# Designing a minibinder against a DUF1876 protein

The target is a DUF1876 domain-containing protein from Coralloluteibacterium. Its site combines a strand-and-loop patch with a helix and the loop that follows it. The binder has 66 residues and presents two helices. All structures here are computed, and every effect is a prediction drawn from them rather than a measurement.

Target sequence: MTERFTRHETYEDYAITIRAHRAEADAAWELRVDIANPEGVRCMPAQRIANVEGASREDVAEVGLEQARILVYEFQKYGLEHQSRPPAED

Starting binder: SAELEQQLRYLWGRIDRLWEQIDEVIESGSPGSPEELESLYQQYSSAQRAFLKVLKEIAEERRAAQ

Computed backbone of the complex, before any changes:
Amino acid sequence: MTERFTRHETYEDYAITIRAHRAEADAAWELRVDIANPEGVRCMPAQRIANVEGASREDVAEVGLEQARILVYEFQKYGLEHQSRPPAED
Amino acid sequence: SAELEQQLRYLWGRIDRLWEQIDEVIESGSPGSPEELESLYQQYSSAQRAFLKVLKEIAEERRAAQ
Repeated sequence: MTERFTRHETYEDYAITIRAHRAEADAAWELRVDIANPEGVRCMPAQRIANVEGASREDVAEVGLEQARILVYEFQKYGLEHQSRPPAED
Repeated sequence: SAELEQQLRYLWGRIDRLWEQIDEVIESGSPGSPEELESLYQQYSSAQRAFLKVLKEIAEERRAAQ
């Protein structure tokens, strides 16, 4: 009944992990998107995308990937250094 | 600025704590879970928007300083 999958992608050397789950085969997907910089360090908190529908797992994952690419693009274009450190590291 | 960076870390910590609460609600499966989960997701959505806004403000501040 519970269904889940994971996709790993790279965009501009950032590592993107998309974790999707749904409670039932006909339910919409819930996505959790994690983004790490090229050194493998998380550069922002995990992003949620709710109620994702798609004809295939590939279509669903693409929604998460598009969101991640937008965030990476904004991160790079604003010239942000590593100011986004996980709070537990201090 | 130090204020913006401190705010960014605060929002990141809050989002991480919200994810922990969301995971606990999902795992519990209690009868009130859908309503509780929706409330947590709304809080998450608000915090996520605030986080991205602060990121943008930091970037604008740094560009202006160059």

Replacements are always in the binder, and each mutant is made from, and compared with, the best design so far.

## The first helix and its surroundings

Q: Should I expect W19I+D23I to leave binding intact, or change it?

A: Change it, for the worse, the prediction says. Binder Trp19 lay against target Arg32, Ala46 and Arg48 and hydrogen-bonded to the Ala46 backbone, while binder Asp23 formed a salt bridge with Arg32. Isoleucine can supply neither polar interaction, and the mutant cannot be placed reliably. Either loss could be responsible.

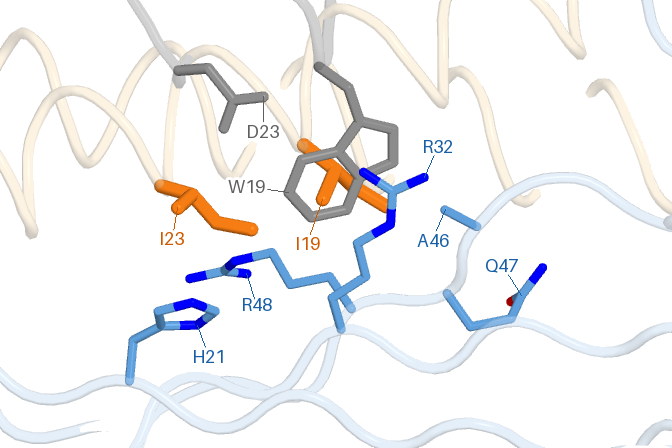
W19I+D23I near target Arg32, Ala46 and Arg48, with old side chains gray, new ones orange and target residues blue. Here and below, any dashes link polar atoms that lie close in one sampled model; only those that persist from model to model count as bonds in the text.

Q: Does L8Y+R9Y leave predicted binding better or worse?

A: Worse. Binder Leu8 only grazed target Gln83, and binder Arg9 sat near the like-charged target Arg85. Tyr8 now hydrogen-bonds to the Gln83 backbone and Tyr9 rests on target Pro86. These apparent gains do not explain the decline.

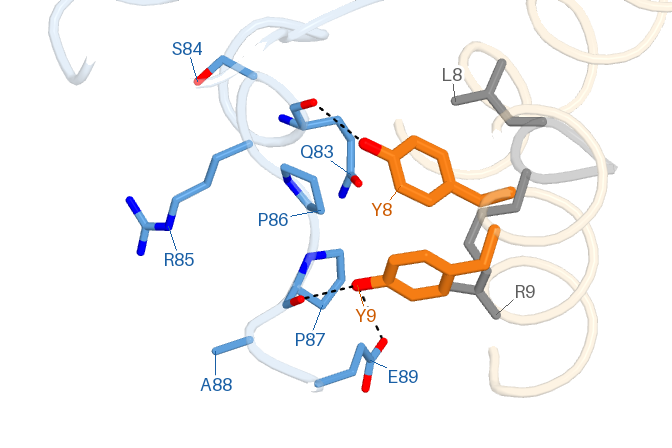
L8Y+R9Y beside target Gln83, Arg85 and Pro86.

Q: How does W12E+Y41E stack up on modelled binding?

A: Far behind. Binder Trp12 covered target Arg42 through Pro45, plus Pro86 and Pro87, and binder Tyr41, on the second helix, leaned on target Arg48. No dependable binding arrangement emerges with the glutamates. Losing tryptophan's broad surface is a plausible cause, though neither replacement is tested alone.

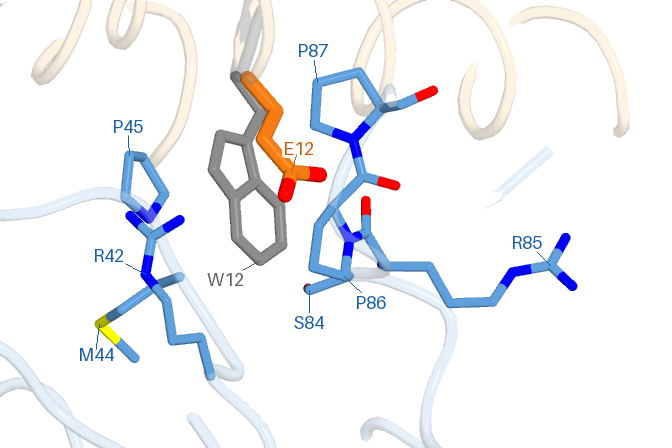
W12E laid onto the earlier design's pose, near target Arg42, Met44, Pro45 and Pro86.

Q: Is the binder predicted to bind better with E5P?

A: No, worse. Binder Glu5 had no lasting contact with the target, yet with proline the placement becomes uncertain. Proline lacks a backbone NH and may disturb the first helix.

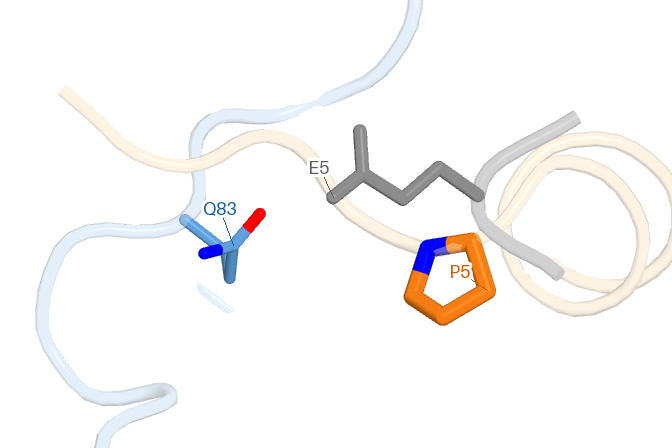
E5P near target Gln83.

## The second helix and neighboring positions

Q: Is computed binding worse or better with Y44F?

A: Better, and Y44F is kept. Binder Tyr44 touched target Gln47 and Arg48 and hydrogen-bonded to the backbones of Ala46 and Arg48. Phe44 retains only the packing on Arg48, and binder Gln48 loses its hydrogen bond to target Gln47. The lost bonds do not account for a gain; perhaps the ring settles more easily without its hydroxyl.

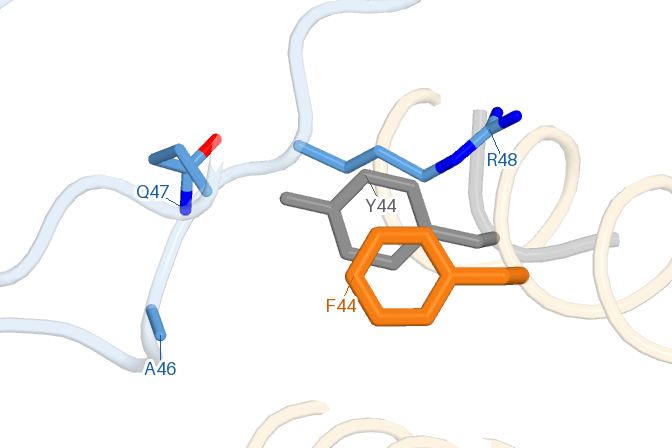
Y44F beside target Ala46, Gln47 and Arg48.

Q: Is the interaction likely to be reinforced by I26L+F51W?

A: Yes, it is predicted to strengthen, and both replacements are kept. Binder position 26, on the first helix, goes from marginal contact to nothing steady. Binder Phe51 lay on target Met44 and Pro45, and the larger Trp51 also reaches Leu71 and Phe75. Binder Arg62 gains packing and a backbone hydrogen bond at target Tyr78, while binder Gln48 stops packing on target Gln47. Fuller hydrophobic coverage is the likely benefit, although F51W is not isolated.

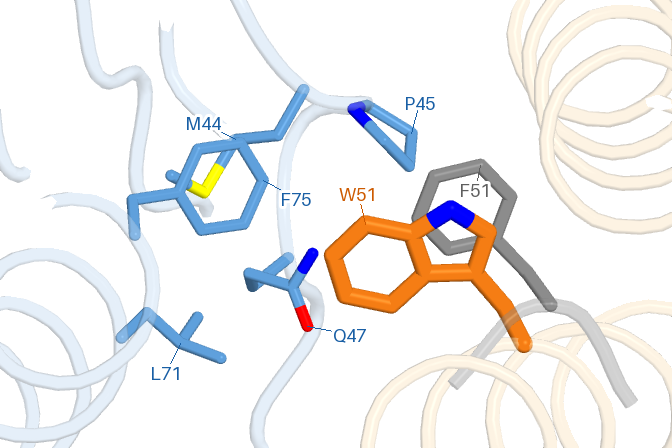
F51W among target Met44, Pro45, Leu71 and Phe75.

Q: Should I expect R9H+Q48T to preserve binding, or change it?

A: Change it, with a large predicted loss. Binder position 9 only skims the target's end loop before and after. Binder Gln48 by now hydrogen-bonds to the backbone of target Arg48, whereas the shorter Thr48 merely brushes Gln47. That missing bond is the more obvious suspect.

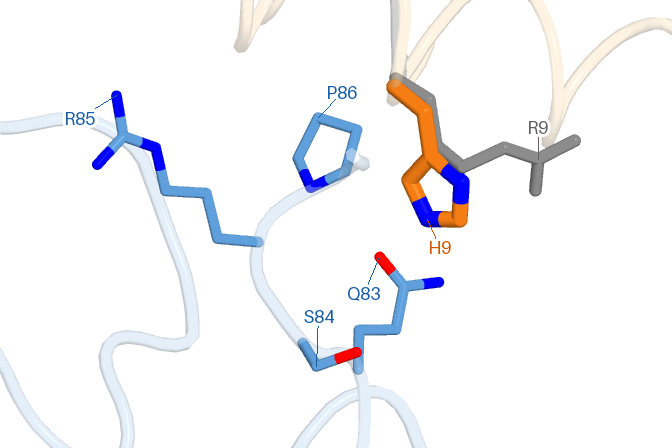
R9H near target Gln83, Arg85 and Pro86.

Q: Tell me whether Q48K leaves modelled binding better or worse.

A: Much worse. Binder Gln48 bonded to the target's Arg48 backbone, and with lysine the complex has no trustworthy arrangement. This lone replacement shows that the position matters. Lysine removes the amide and brings a positive charge near an arginine, either of which could hurt.

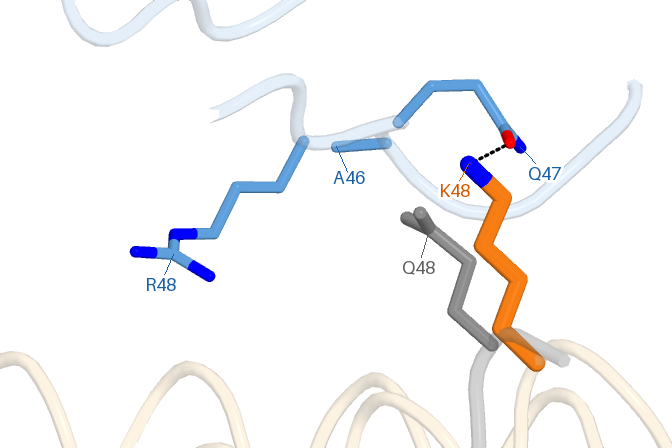
Q48K beside target Ala46, Gln47 and Arg48.

Q: Where does E27D stand on predicted binding?

A: Roughly level, and it is not kept. Binder position 27, on the first helix, makes no sustained target contact with either acid, so shortening it presumably matters little.

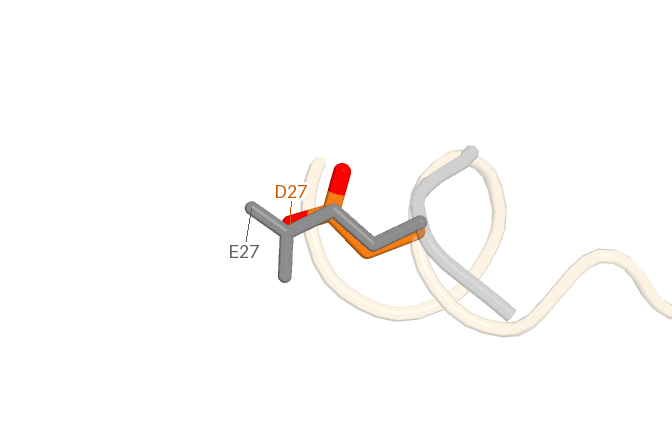
E27D, with no target residue close enough to be drawn.

Q: Should the binder bind better with D23M+Q48E?

A: No, it is predicted to bind far worse, and its placement is unreliable. Methionine cannot replace binder Asp23's salt bridge to target Arg32. Glutamate matches binder Gln48 in size but lacks its hydrogen-bond donor, which may be needed at the target's Arg48 backbone. The two effects cannot be separated.

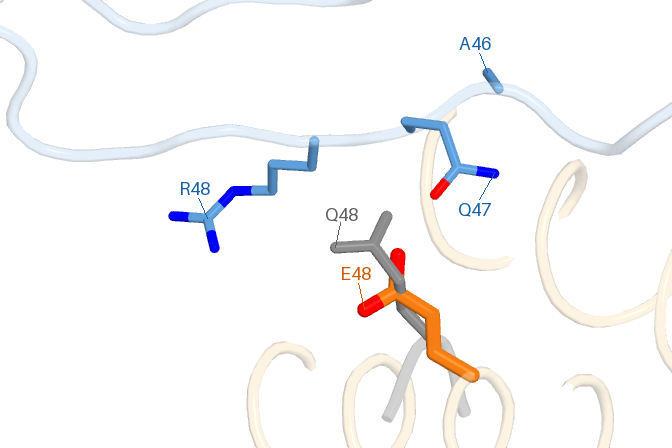
Q48E beside target Ala46, Gln47 and Arg48.

Q: Is predicted binding worse or better with Y41W+I58T?

A: Neither; it is about unchanged, and the pair is dropped. Binder Trp41 rests on target Arg48 as tyrosine did, and binder position 58 stays at the fringe of target Leu80. The larger ring appears to add little.

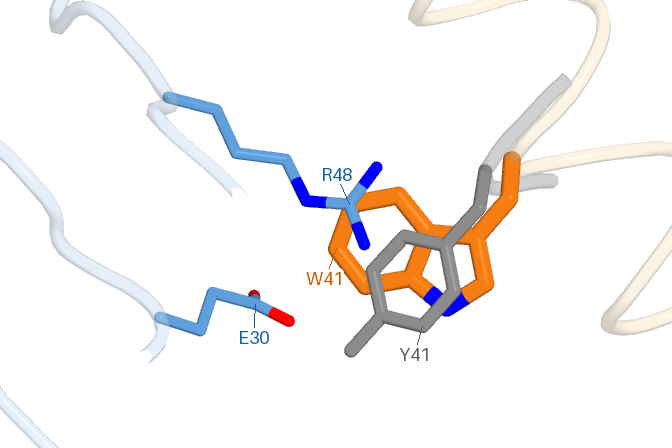
Y41W near target Glu30 and Arg48.

Q: Is Y41G+A59I likely to reinforce the interaction?

A: Yes, the prediction improves, and both are carried forward. Binder Gly41 gives up most of tyrosine's contact with target Arg48, so a ring there seems dispensable. Binder Ala59 touched target Tyr78, and Ile59 extends to Glu74 as well, while binder Arg62 gains target Leu80. Better filling along the target helix may explain the gain, but the credit belongs to the pair.

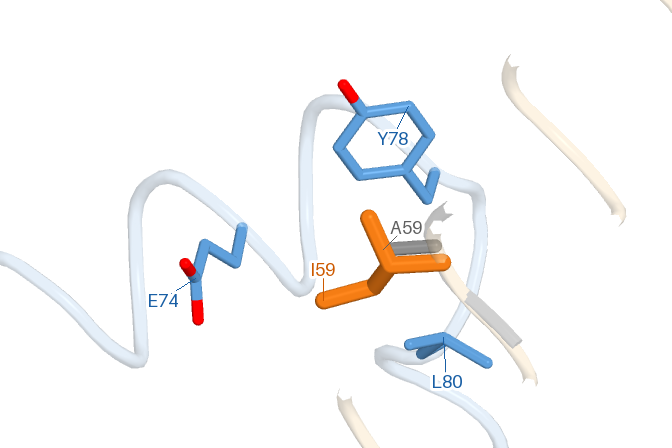
A59I against target Glu74, Tyr78 and Leu80.

Q: Should I expect L55N to leave binding intact, or alter it?

A: Alter it, with a steep predicted decline. Binder Leu55 sat against target Phe75, while Asn55 only grazes Leu71, Glu74, Leu80 and Gln83. New packing of binder Gln48 on target Gln47 and binder Arg63 on target Tyr78 does not compensate. A polar amide probably suits this greasy patch poorly.

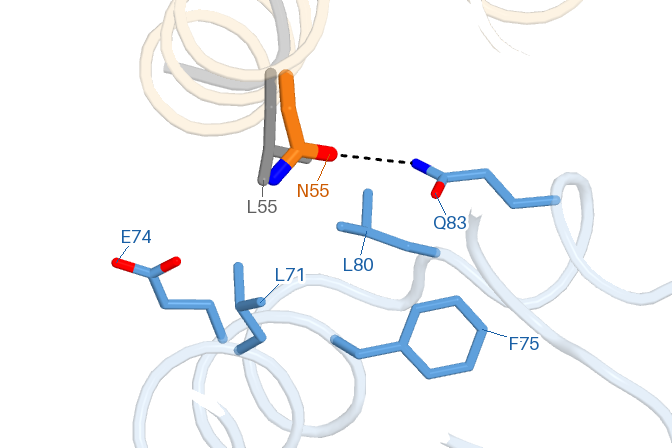
L55N near target Leu71, Phe75 and Leu80.

## The target's strand edge and the binder's flanks

Q: Does L8R+Q48N leave computed binding better or worse?

A: Far worse. Binder position 8, previously without steady contact, now packs on and hydrogen-bonds to target Gln83. Binder Asn48 bonds to target Gln47 in place of the Arg48 backbone. Binder Leu55 and Ile59 gain target Leu80, but binder Arg62 loses its packing on target Tyr78. Asparagine may be too short for glutamine's backbone bond.

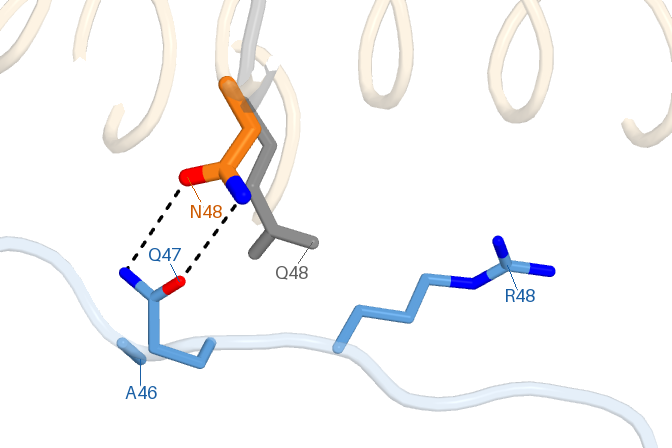
Q48N, from L8R+Q48N, beside target Ala46, Gln47 and Arg48.

Q: How does E5R+Q48N compare with the best design so far?

A: Far behind on predicted binding. Binder position 5 goes from no steady contact to a light touch on target Gln83. Binder Asn48 again switches to target Gln47, and binder Arg63 loses a hydrogen bond to target Tyr78. The repeated switch casts suspicion on Q48N.

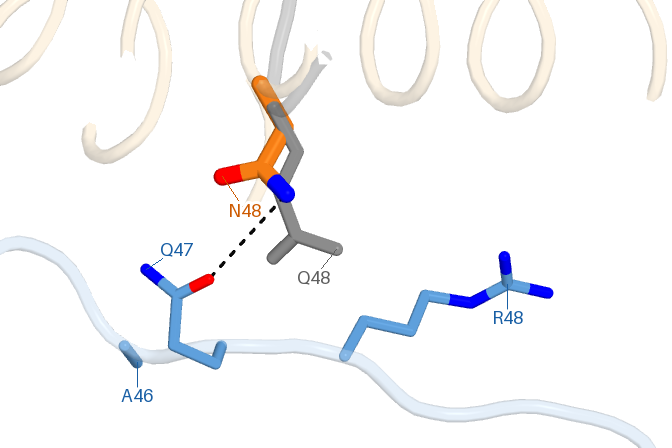
Q48N, from E5R+Q48N, beside target Ala46, Gln47 and Arg48.

Q: Does the binder bind better in the prediction with I15A+Q48N?

A: No, much worse. Binder Ile15 pressed on target Pro45, which alanine scarcely reaches. Binder Asn48 trades the target's Arg48 backbone for that of Ala46, and binder Trp19 loses its own bond there. Binder Ser45 gains a hydrogen bond to target Arg48, while binder Arg62 leaves target Leu80. Both replacements plausibly contribute.

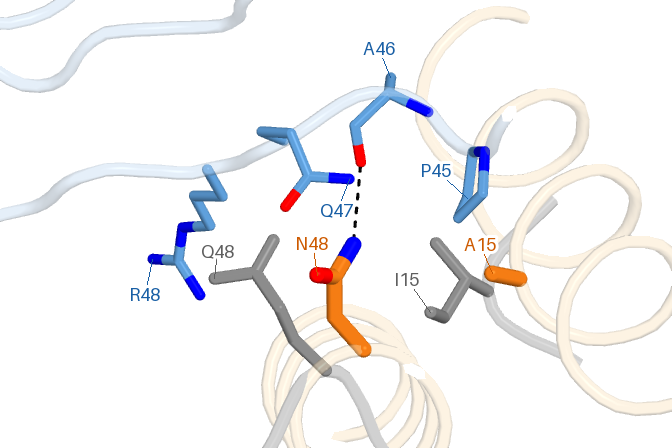
I15A+Q48N near target Pro45, Ala46, Gln47 and Arg48.

Q: Is modelled binding worse or better with Q48N+Q66I?

A: Worse, though by less than with the other Asn48 mutants. The binder's terminal residue loses faint contact with target Lys77 and Tyr78, and binder Asn48 again bonds to target Gln47. Q48N is never tested alone, but every pairing misses the target's Arg48 backbone and declines, suggesting that glutamine's reach matters.

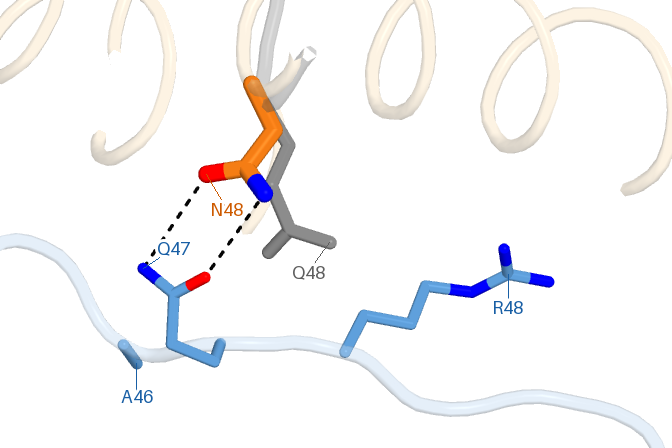
Q48N, from Q48N+Q66I, beside target Ala46, Gln47 and Arg48.

Q: Is the interaction likely to be reinforced by L52W?

A: No, it is predicted to stay about the same, and L52W is not kept. Binder Leu52 now only just meets target Leu71. Trp52 packs on target Gln67 and Leu71 and hydrogen-bonds to Gln47, but binder Arg62 loses target Leu80. The changes may offset one another.

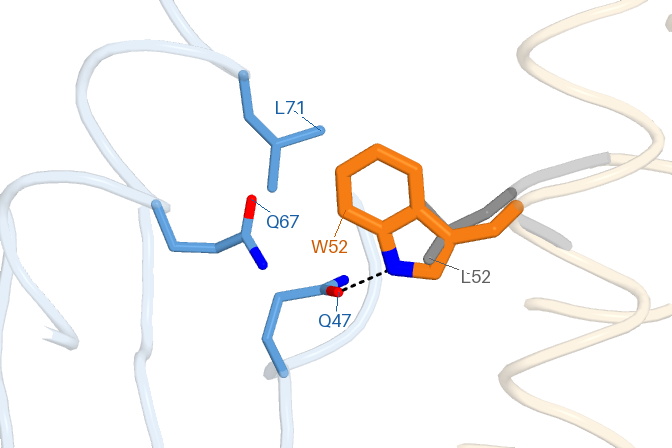
L52W among target Gln47, Gln67 and Leu71.

## The whole interface

The best design overall carries I26L+Y41G+Y44F+F51W+A59I. It is predicted to bind far better than the starting binder, with a confidently modelled interface.

Final binder: SAELEQQLRYLWGRIDRLWEQIDEVLESGSPGSPEELESLGQQFSSAQRAWLKVLKEIIEERRAAQ

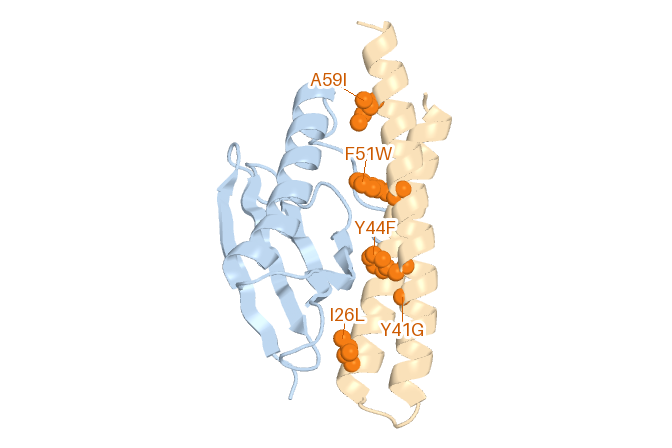
The final complex, with the target pale blue, the binder pale orange and side chains that differ from the start as orange spheres.

On the binder's first helix, the predictions favor keeping large aromatics and acids. Trp12 covers the target's Arg42–Pro45 and Gln83–Pro86 loops, aided by Ile15 on Pro45, and Trp19 lies across target Arg32, Ala46 and Arg48. Binder Asp16 and Asp23 pair with target Arg42 and Arg32. This support comes from contacts and paired replacements, so individual contributions remain uncertain.

On the second helix, they favor phenylalanine at 44 and glutamine at 48, both facing target Arg48. Hydrophobic side chains suit the rest of that face: binder Trp51 spans target Met44, Pro45, Leu71 and Phe75, Leu55 meets Phe75, and Ile59 meets Glu74 and Tyr78. Binder Arg62 and Arg63 add hydrogen bonds around target Tyr78. Binder positions 27, 41, 52 and 58 appear more tolerant.

The predictions argue against shorter or charged residues at binder position 48, a polar residue at 55, proline at 5 and stripping away the first helix's tryptophans. Extra contacts from binder positions 8 and 9 to the target's end loop come with no predicted gain in the combinations tried.